The target is an SseB protein N-terminal domain-containing protein from Streptosporangiaceae, possibly a single domain of it: MSDIPLFVPIRIGASFLSLRLFRTPSGTRTAVAFSSSARLAEVLGAEQPWTRISEPGLRGLLQDLGVVGVVVDPTVTPVQRVA

The starting binder is a nanobody, with positions numbered sequentially along the chain: QVQLVESGGGLVQPGGSLRLSCAASGFTIDDYLMAWFRQAPGKEREGVSWLLIKYGMTTYVDSVKDRFTISRHNANNTVYLQMNMLKPEDTAIYYCAALGRSKRPGVIYGEHYWGQGTQVTVSS

Backbone model:
Amino acid sequence: MSDIPLFVPIRIGASFLSLRLFRTPSGTRTAVAFSSSARLAEVLGAEQPWTRISEPGLRGLLQDLGVVGVVVDPTVTPVQRVA
Amino acid sequence: QVQLVESGGGLVQPGGSLRLSCAASGFTIDDYLMAWFRQAPGKEREGVSWLLIKYGMTTYVDSVKDRFTISRHNANNTVYLQMNMLKPEDTAIYYCAALGRSKRPGVIYGEHYWGQGTQVTVSS
């Protein structure tokens, strides 16, 4: 079944591409995805680069990268980065 | 004999369209992050669009969103860049690249193979 596309924040360098990951308060790394680019821009800023990927595609990519968690459409209380 | 061969460049008027092709031989594009880069005279090469076929992931820089579309043809190991509503600022040599999985920490995909480039000129 085809799925609605998701929008996922990324980092782009001159010769690489990576997902922007976030930390939970417990220190676990998580991905964040949005149902629209407008929602992504509201939470992470209009300058945040993103990629479009299907939900099954994202699940496969995260498994390949060993990333366990994903939060879809975080509310106006965004996931915070912990140093 | 790994090769990426771009084609489809040319001279086009502002507002026009071009479709670039990138034919790969010596490897299957399915396992790579396929990308288009461009380099305008006097500027550094910049990424334009990326397609990760295995996971159906597509990415565009802001300046080309809604105008350019990256795609692939299942049967011919070829990636395309459909460029619509072309502007003089799109004038550049366009390069196809295949980026493999990276061993560098924090980097998912890095550069591996490059094509020779195809010239796109947008001028009246």
């Amino acid at each position: 079944m085809s799925d609605i596309p998701l929008f996922v924040p990324i980092r782009i360098g001159a010769s690489f591409l990576s997902l922007r990951l976030f930390r939970t308060p417990s220190g676990t790394r998580t991905a964040v995805a949005f149902s629209s680019s407008a929602r992504l821009a509201e939470v992470l800023g209009a300058e945040q680069p993103w990629t479009r990927i299907s939900e099954p595609g994202l699940r496969g990519l995260l498994q390949d990268l060993g990333v366990v968690g994903v939060v879809v459409d975080p509310t106006v209380t965004p996931v915070q980065r912990v140093a | 004999q790994v090769q990426l061969v771009e084609s489809g460049g040319g001279l086009v008027q502002p507002g026009g369209s071009l479709r670039l092709s990138c034919a790969a031989s010596g490897f299957t594009i399915d396992d790579y992050l396929m990308a288009w880069f461009r380099q305008a005279p006097g500027k550094e090469r910049e990424g334009v669009s990326w397609l990760l076929i295995k996971y159906g992931m597509t990415t565009y820089v802001d300046s080309v969103k809604d105008r350019f579309t990256i795609s692939r043809h299942n049967a011919n190991n070829t990636v395309y860049l459909q460029m619509n509503m072309l502007k003089p600022e799109d004038t550049a040599i366009y390069y196809c690249a295949a980026l493999g999985r990276s061993k560098r920490p924090g980097v998912i995909y890095g550069e591996h193979y490059w094509g020779q480039g195809t010239q796109v000129t947008v001028s009246s």

Every structure and binding outcome here comes from computational prediction, and none is measured.

## Round 1: Three CDR3 positions

What happens when the starting binder takes G106P + I108T + Y109F?

The combination is expected to help and becomes the running best. Binder I108 lies against target S18, L19 and L65 and pairs its backbone with L17. T108 gives up that pairing but hydrogen-bonds to target S18 and the L19 backbone, while the backbone of binder P106 also bonds to S18. F109 keeps the tyrosine's backbone link to target L17, and the salt bridge to target D64 passes from binder R101 to K54. A better polar fit along this target strand may explain the gain, though no single mutation can be credited.

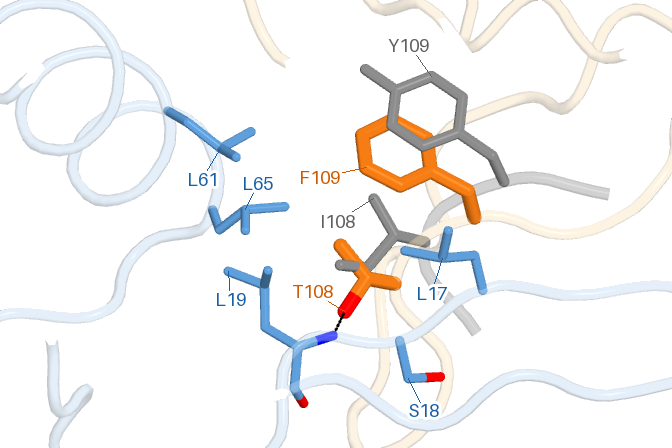
I108T + Y109F beside target L17, S18, L19, L61 and L65, with old side chains gray, new ones orange and target residues blue. The close-ups each come from a single predicted structure, whose polar contacts are dashed; the text counts only contacts that most of the models share.

## Round 2: Positions 59, 105 and 106

How does the running best respond to T59S + P105A + P106F?

The predicted effect is strongly negative, and the mutations are dropped. Beforehand, T59 in CDR2 touches and hydrogen-bonds to target T51, binder P106 bonds to target S18, and P105 has no stable partner. The variant cannot be placed reliably on the target, so there are no new contacts to compare. Removing two adjacent prolines may leave CDR3 too flexible.

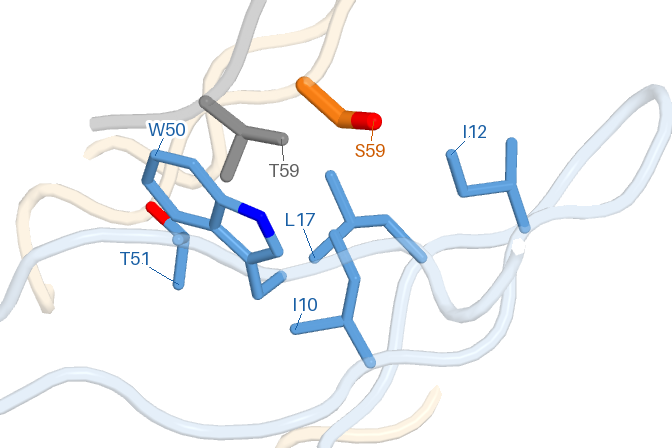
T59S with target I10, I12, L17, W50 and T51.

## Round 3: Two aromatic substitutions

What does L33F + F109Y do?

This variant is expected to be a much weaker binder and is set aside. In the running best, L33 in CDR1 rests against target L17, whose backbone pairs with binder F109. After the change, the prediction settles on no dependable arrangement. Since the starting design accommodates Y109, crowding by the larger F33 is a plausible but unisolated cause.

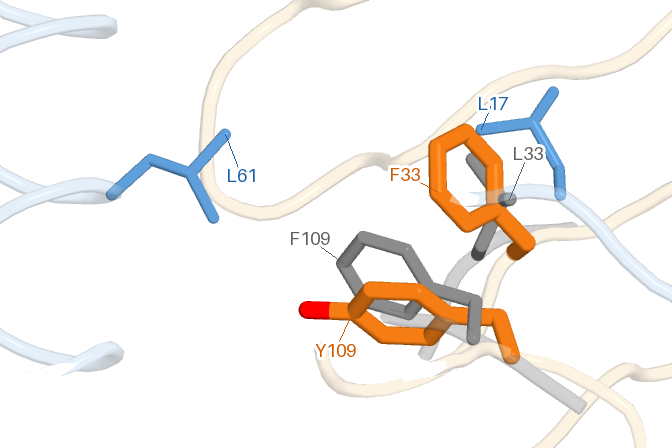
L33F + F109Y with target L17 and L61.

## Round 4: A CDR2 pair

Does K54R + M57I change the prediction?

Yes, the modelled interaction gets much weaker, so K54 and M57 stay. Binder R54 keeps the positive charge but not the lysine's salt bridge to target D64. Binder M57 spans target T51 and I53, whereas the shorter, branched I57 reaches only I53. The backbone pairing of binder T58 with target R52 also disappears, as do hydrogen bonds from binder Y55 and R101 to D64, suggesting that CDR2 sits less well overall.

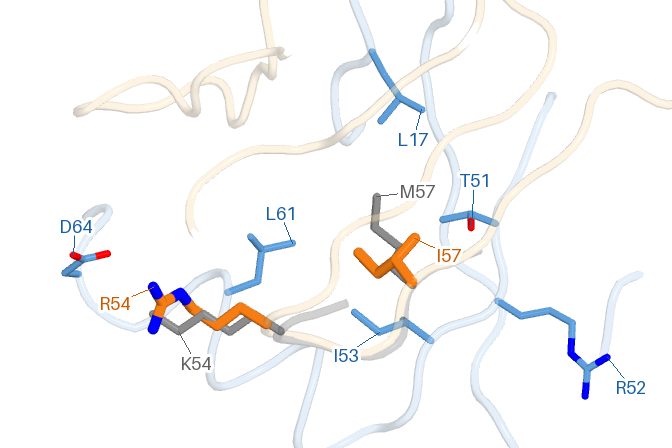
K54R + M57I with target L17, T51, R52, I53, L61 and D64.

## Round 5: Positions 55, 101 and 108

How does Y55I + R101H + T108I fare?

It underperforms badly in silico and is not kept. Binder I55 still meets target G57 and L61 and adds I53, but lacks the tyrosine's G60 contact and D64 hydrogen bond. H101 only grazes the target helix, where the arginine engages D64 and L65. I108 loses the threonine's hydrogen bonds to target S18 and L19. Giving up polar links on both helix and strand probably accounts for the decline.

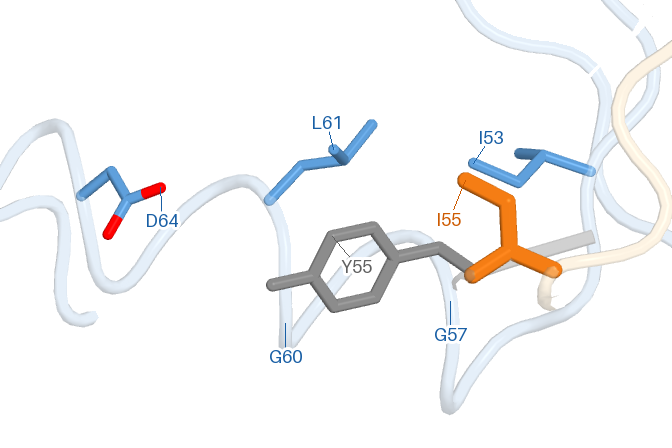
Y55I with target I53, G57, G60, L61 and D64.

## Round 6: Hydrophobic residues in CDR3

What comes of L99F + T108I + E111F?

The set is expected to hurt, leaving the running best unchanged. Binder F99 loses the leucine's contact with target F16. I108 now touches F16 in place of target S18, L19 and L65, while F111 holds target S15 just as the glutamate does. The contacts point toward positions 99 and 108, without separating their effects.

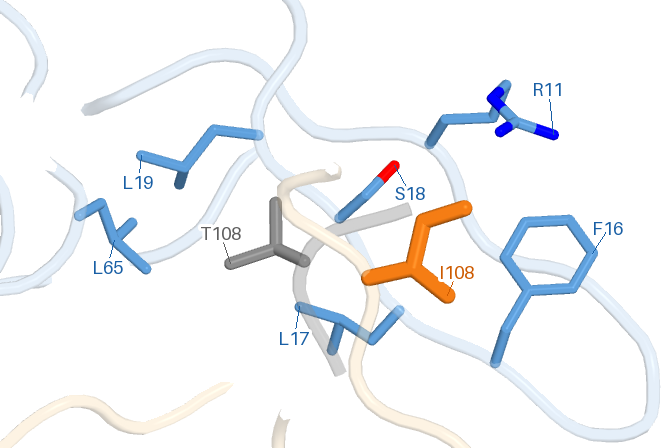
T108I with target R11, F16, L17, S18, L19 and L65.

## Round 7: Isoleucine at 111

What is the effect of E111I alone?

The modelled interaction gets stronger, and I111 joins the running best. Both residues lie against target S15 and pair with its backbone, so the contacts do not explain the gain. Isoleucine's branched side chain favors an extended backbone and may steady that pairing. Removing a charge from the interface could also contribute.

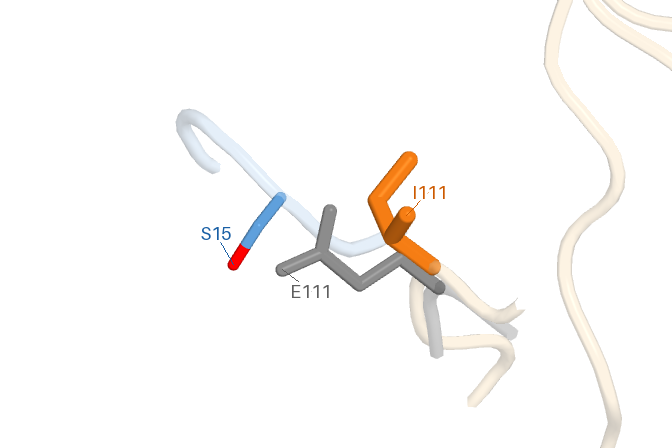
E111I with target S15.

## Round 8: Isoleucine at 108

How does T108I behave on its own?

Its predicted effect is negative, so T108 stays. Either residue touches target S18 in this comparison, and the differences lie elsewhere. Binder K54 and Y55 lose their bonds to target D64, and binder R101 shifts from target L65 to L61. The smaller, polar threonine may help position the loops. This also suggests that T108I contributes to the declines in rounds 5 and 6.

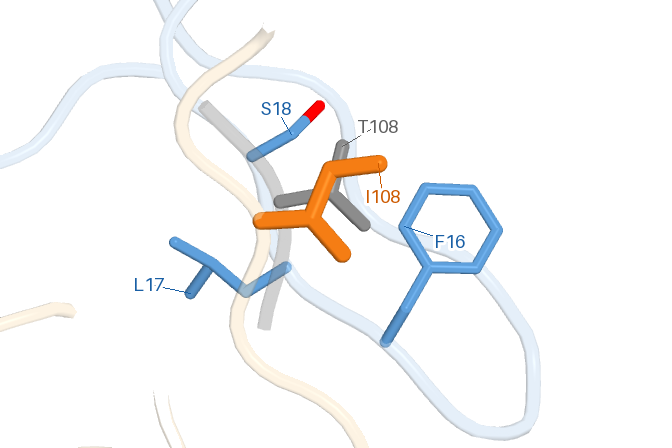
T108I with target F16, L17 and S18.

## Round 9: Positions 33 and 104

Where does L33G + R104Y lead?

The pair underperforms in silico and is left behind. Glycine has no side chain to replace binder L33 against target L17, and binder L99 also loses touch with target F16. Position 104 has no lasting target contact as either arginine or tyrosine, so the missing leucine is the likelier cause.

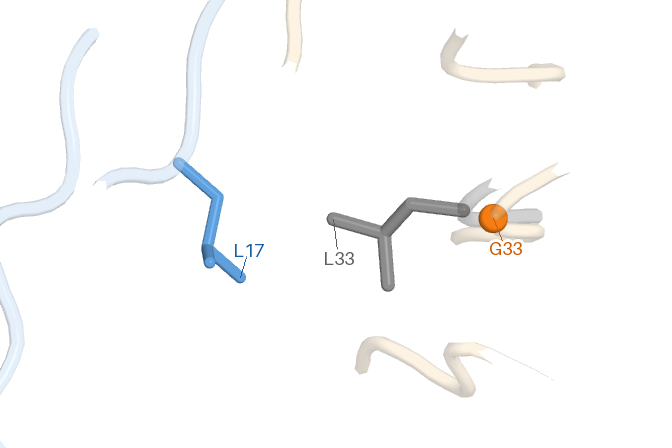
L33G with target L17.

## Round 10: Positions 50, 55 and 103

What if the binder carries W50V + Y55Q + K103L?

These mutations are expected to hurt considerably, and none is retained. Binder W50 covers target I12 and L17, but the small V50 reaches only L17. Q55 touches target I53, G57 and L61 while losing the tyrosine's G60 contact and D64 hydrogen bond. Position 103 has no stable partner either way. Removing two broad aromatic surfaces probably leaves this largely hydrophobic site poorly covered.

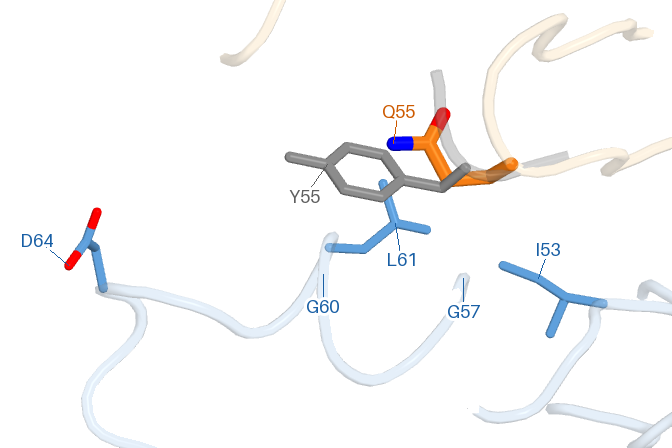
Y55Q with target I53, G57, G60, L61 and D64.

## Round 11: Tyrosine at 111

How does I111Y compare with the running best?

It is expected to be a weaker binder, and I111 remains. The tyrosine touches target F16 as well as S15, but the backbone pairing with S15 is gone. Binder L99 also parts from target F16, and binder T108 from target S18. The bulky ring may gain its contact by pulling CDR3 out of alignment.

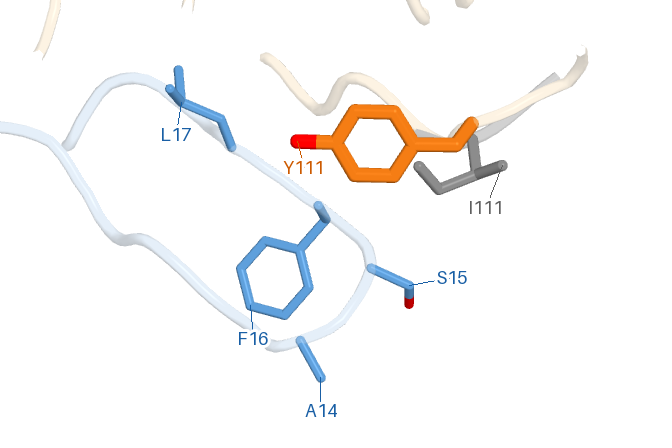
I111Y with target A14, S15, F16 and L17.

## Round 12: Neighbors in CDR2

What follows from Y55W + G56R?

The predicted effect is about neutral, and the running best stands. Binder W55 covers target G57, G60 and L61 as the tyrosine does, and position 56 only skims target R52 and I53 before and after. Target D64 loses its hydrogen bond from binder Y55 and its salt bridge with binder K54 at little apparent cost. Aromatic coverage of the helix, where glycines leave room for a flat ring, may matter more than those bonds.

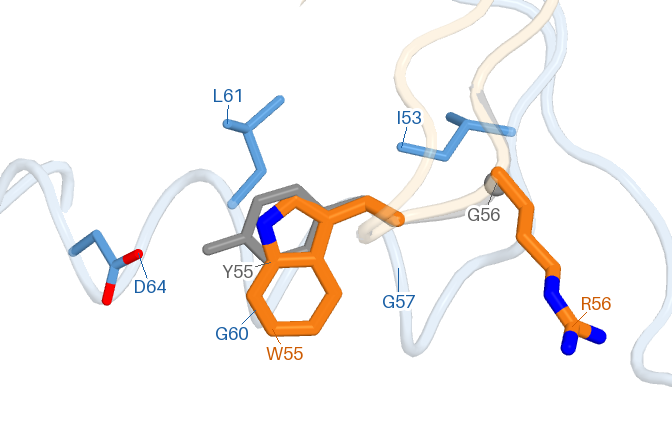
Y55W + G56R with target I53, G57, G60, L61 and D64.

## Round 13: Threonine at 102

Does S102T make a difference?

The modelled interaction is essentially unchanged, and S102 is kept. The serine only brushes target L65, and the threonine has no consistent contact, which suggests that this CDR3 position is peripheral.

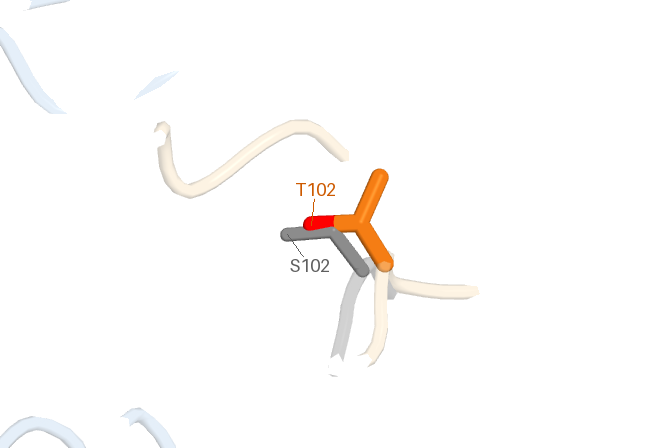
S102T, with no target residue near enough to be drawn.

## Round 14: Positions 99 and 101

How does L99Y + R101L turn out?

The modelled interaction gets weaker, so neither mutation is adopted. Binder Y99 preserves the contact with target F16. R101 lies against target L65, whereas L101 makes only glancing contact with L61, D64 and L65. Leucine may lack the reach this helix calls for, although a cost from the larger ring at 99 cannot be excluded.

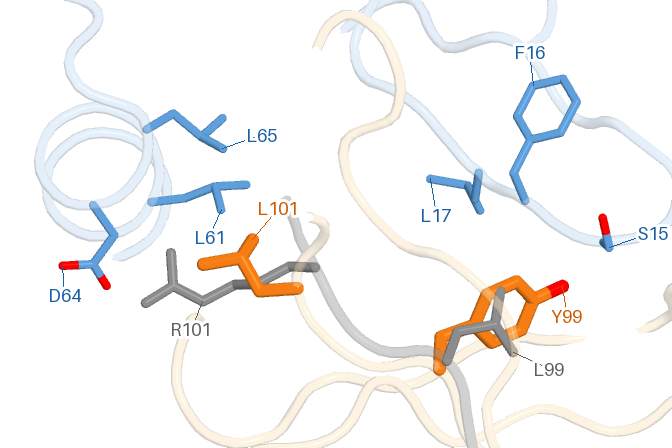
L99Y + R101L with target S15, F16, L17, L61, D64 and L65.

## Round 15: Positions 50, 59 and 107

What does W50V + T59K + V107S do to the binder?

It underperforms by a wide margin in silico and is discarded. Binder V50 again misses target I12. K59 trades the threonine's hydrogen bond with target T51 for one to the backbone of target W50. S107 stays paired with the target L19 backbone but touches L21 in place of L19 and L65. Binder L33, T58 and K65 also lose their links to target L17, R52 and W50, respectively, suggesting a broad disturbance that the new contacts cannot offset.

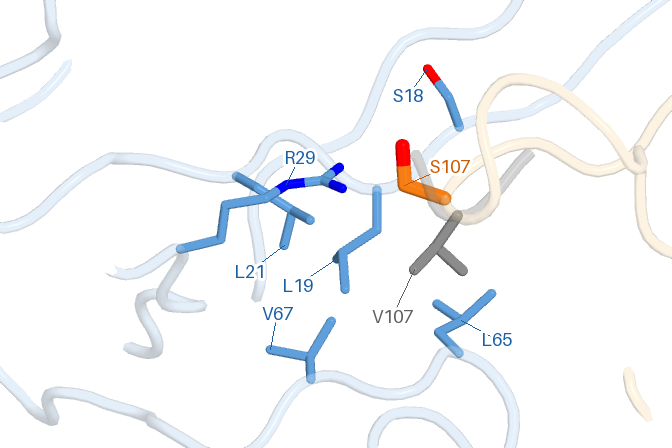
V107S with target S18, L19, L21, R29, L65 and V67.

## Round 16: Methionine at 109

What happens with F109M?

The predicted effect is sharply negative, and F109 stays. Methionine keeps the backbone pairing with target L17 and even adds contact there. However, binder K54 and Y55 lose their bonds to target D64, and binder R101 leaves target L65. Since round 12 tolerates those D64 losses, they are unlikely to be the whole explanation. The rigid ring may brace the binder's loops in a way that flexible methionine cannot.

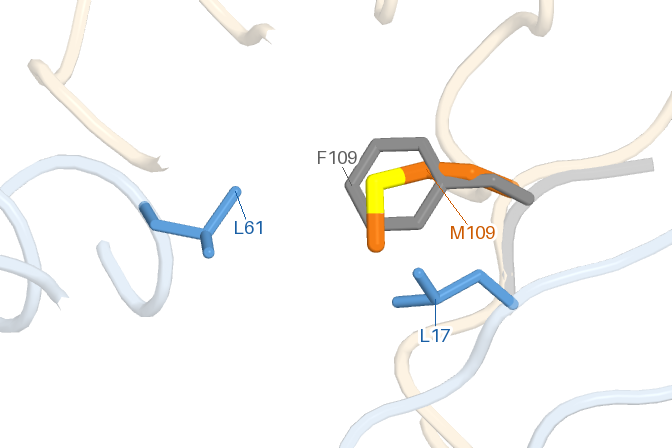
F109M with target L17 and L61.

## Round 17: Positions 107 and 110

How does the binder respond to V107T + G110E?

The pair outperforms the running best in silico and is carried forward. T107, similar in shape to valine, keeps the backbone pairing with target L19 and the contact with L65, though it no longer nestles against L19. Position 110 remains at the fringe of target S15 and F16. Elsewhere, binder Y55 gains a hydrogen bond to the target G60 backbone and closer contact with D64. The benefit may therefore be indirect, and cannot be assigned to either mutation.

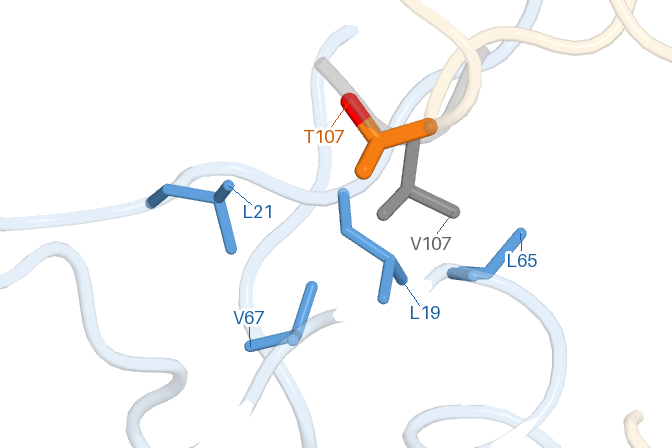
V107T with target L19, L21, L65 and V67.

## The resulting design

The overall best carries G106P + V107T + I108T + Y109F + G110E + E111I, all in CDR3. Its interface is confidently modelled, and it is expected to be a much stronger binder than the start.

Its sequence is: QVQLVESGGGLVQPGGSLRLSCAASGFTIDDYLMAWFRQAPGKEREGVSWLLIKYGMTTYVDSVKDRFTISRHNANNTVYLQMNMLKPEDTAIYYCAALGRSKRPPTTFEIHYWGQGTQVTVSS

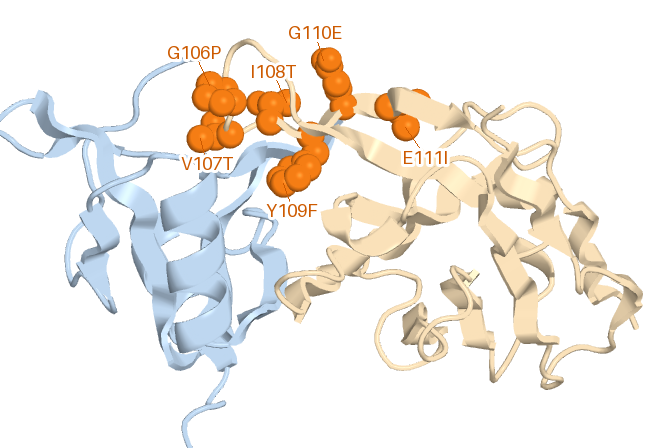
The whole final complex, with the target pale blue, the binder pale orange and side chains that differ from the start as orange spheres.

What does this target want from a binder?

The predictions favor a CDR3 that runs alongside the target strand, with binder positions 107, 109 and 111 pairing backbone to backbone with target L19, L17 and S15. Single mutations support threonine over isoleucine at 108, phenylalanine over methionine at 109, and isoleucine over glutamate or tyrosine at 111.

Elsewhere the evidence comes from combined mutations and is less certain. It favors hydrophobic cover from binder L33 and W50 around target L17, and from binder L99 on target F16. Against the target helix, it favors an aromatic ring at binder position 55 and a long arginine at 101. Along target T51 to I53, it favors the binder's flexible M57, the T58 backbone and the hydrogen-bonding T59.

The predictions argue against shrinking the binder's aromatic residues at 50, 55 or 109, greatly changing the size of L33, or replacing both prolines at 105 and 106. They also caution against seeking extra side-chain contact at the expense of backbone pairing.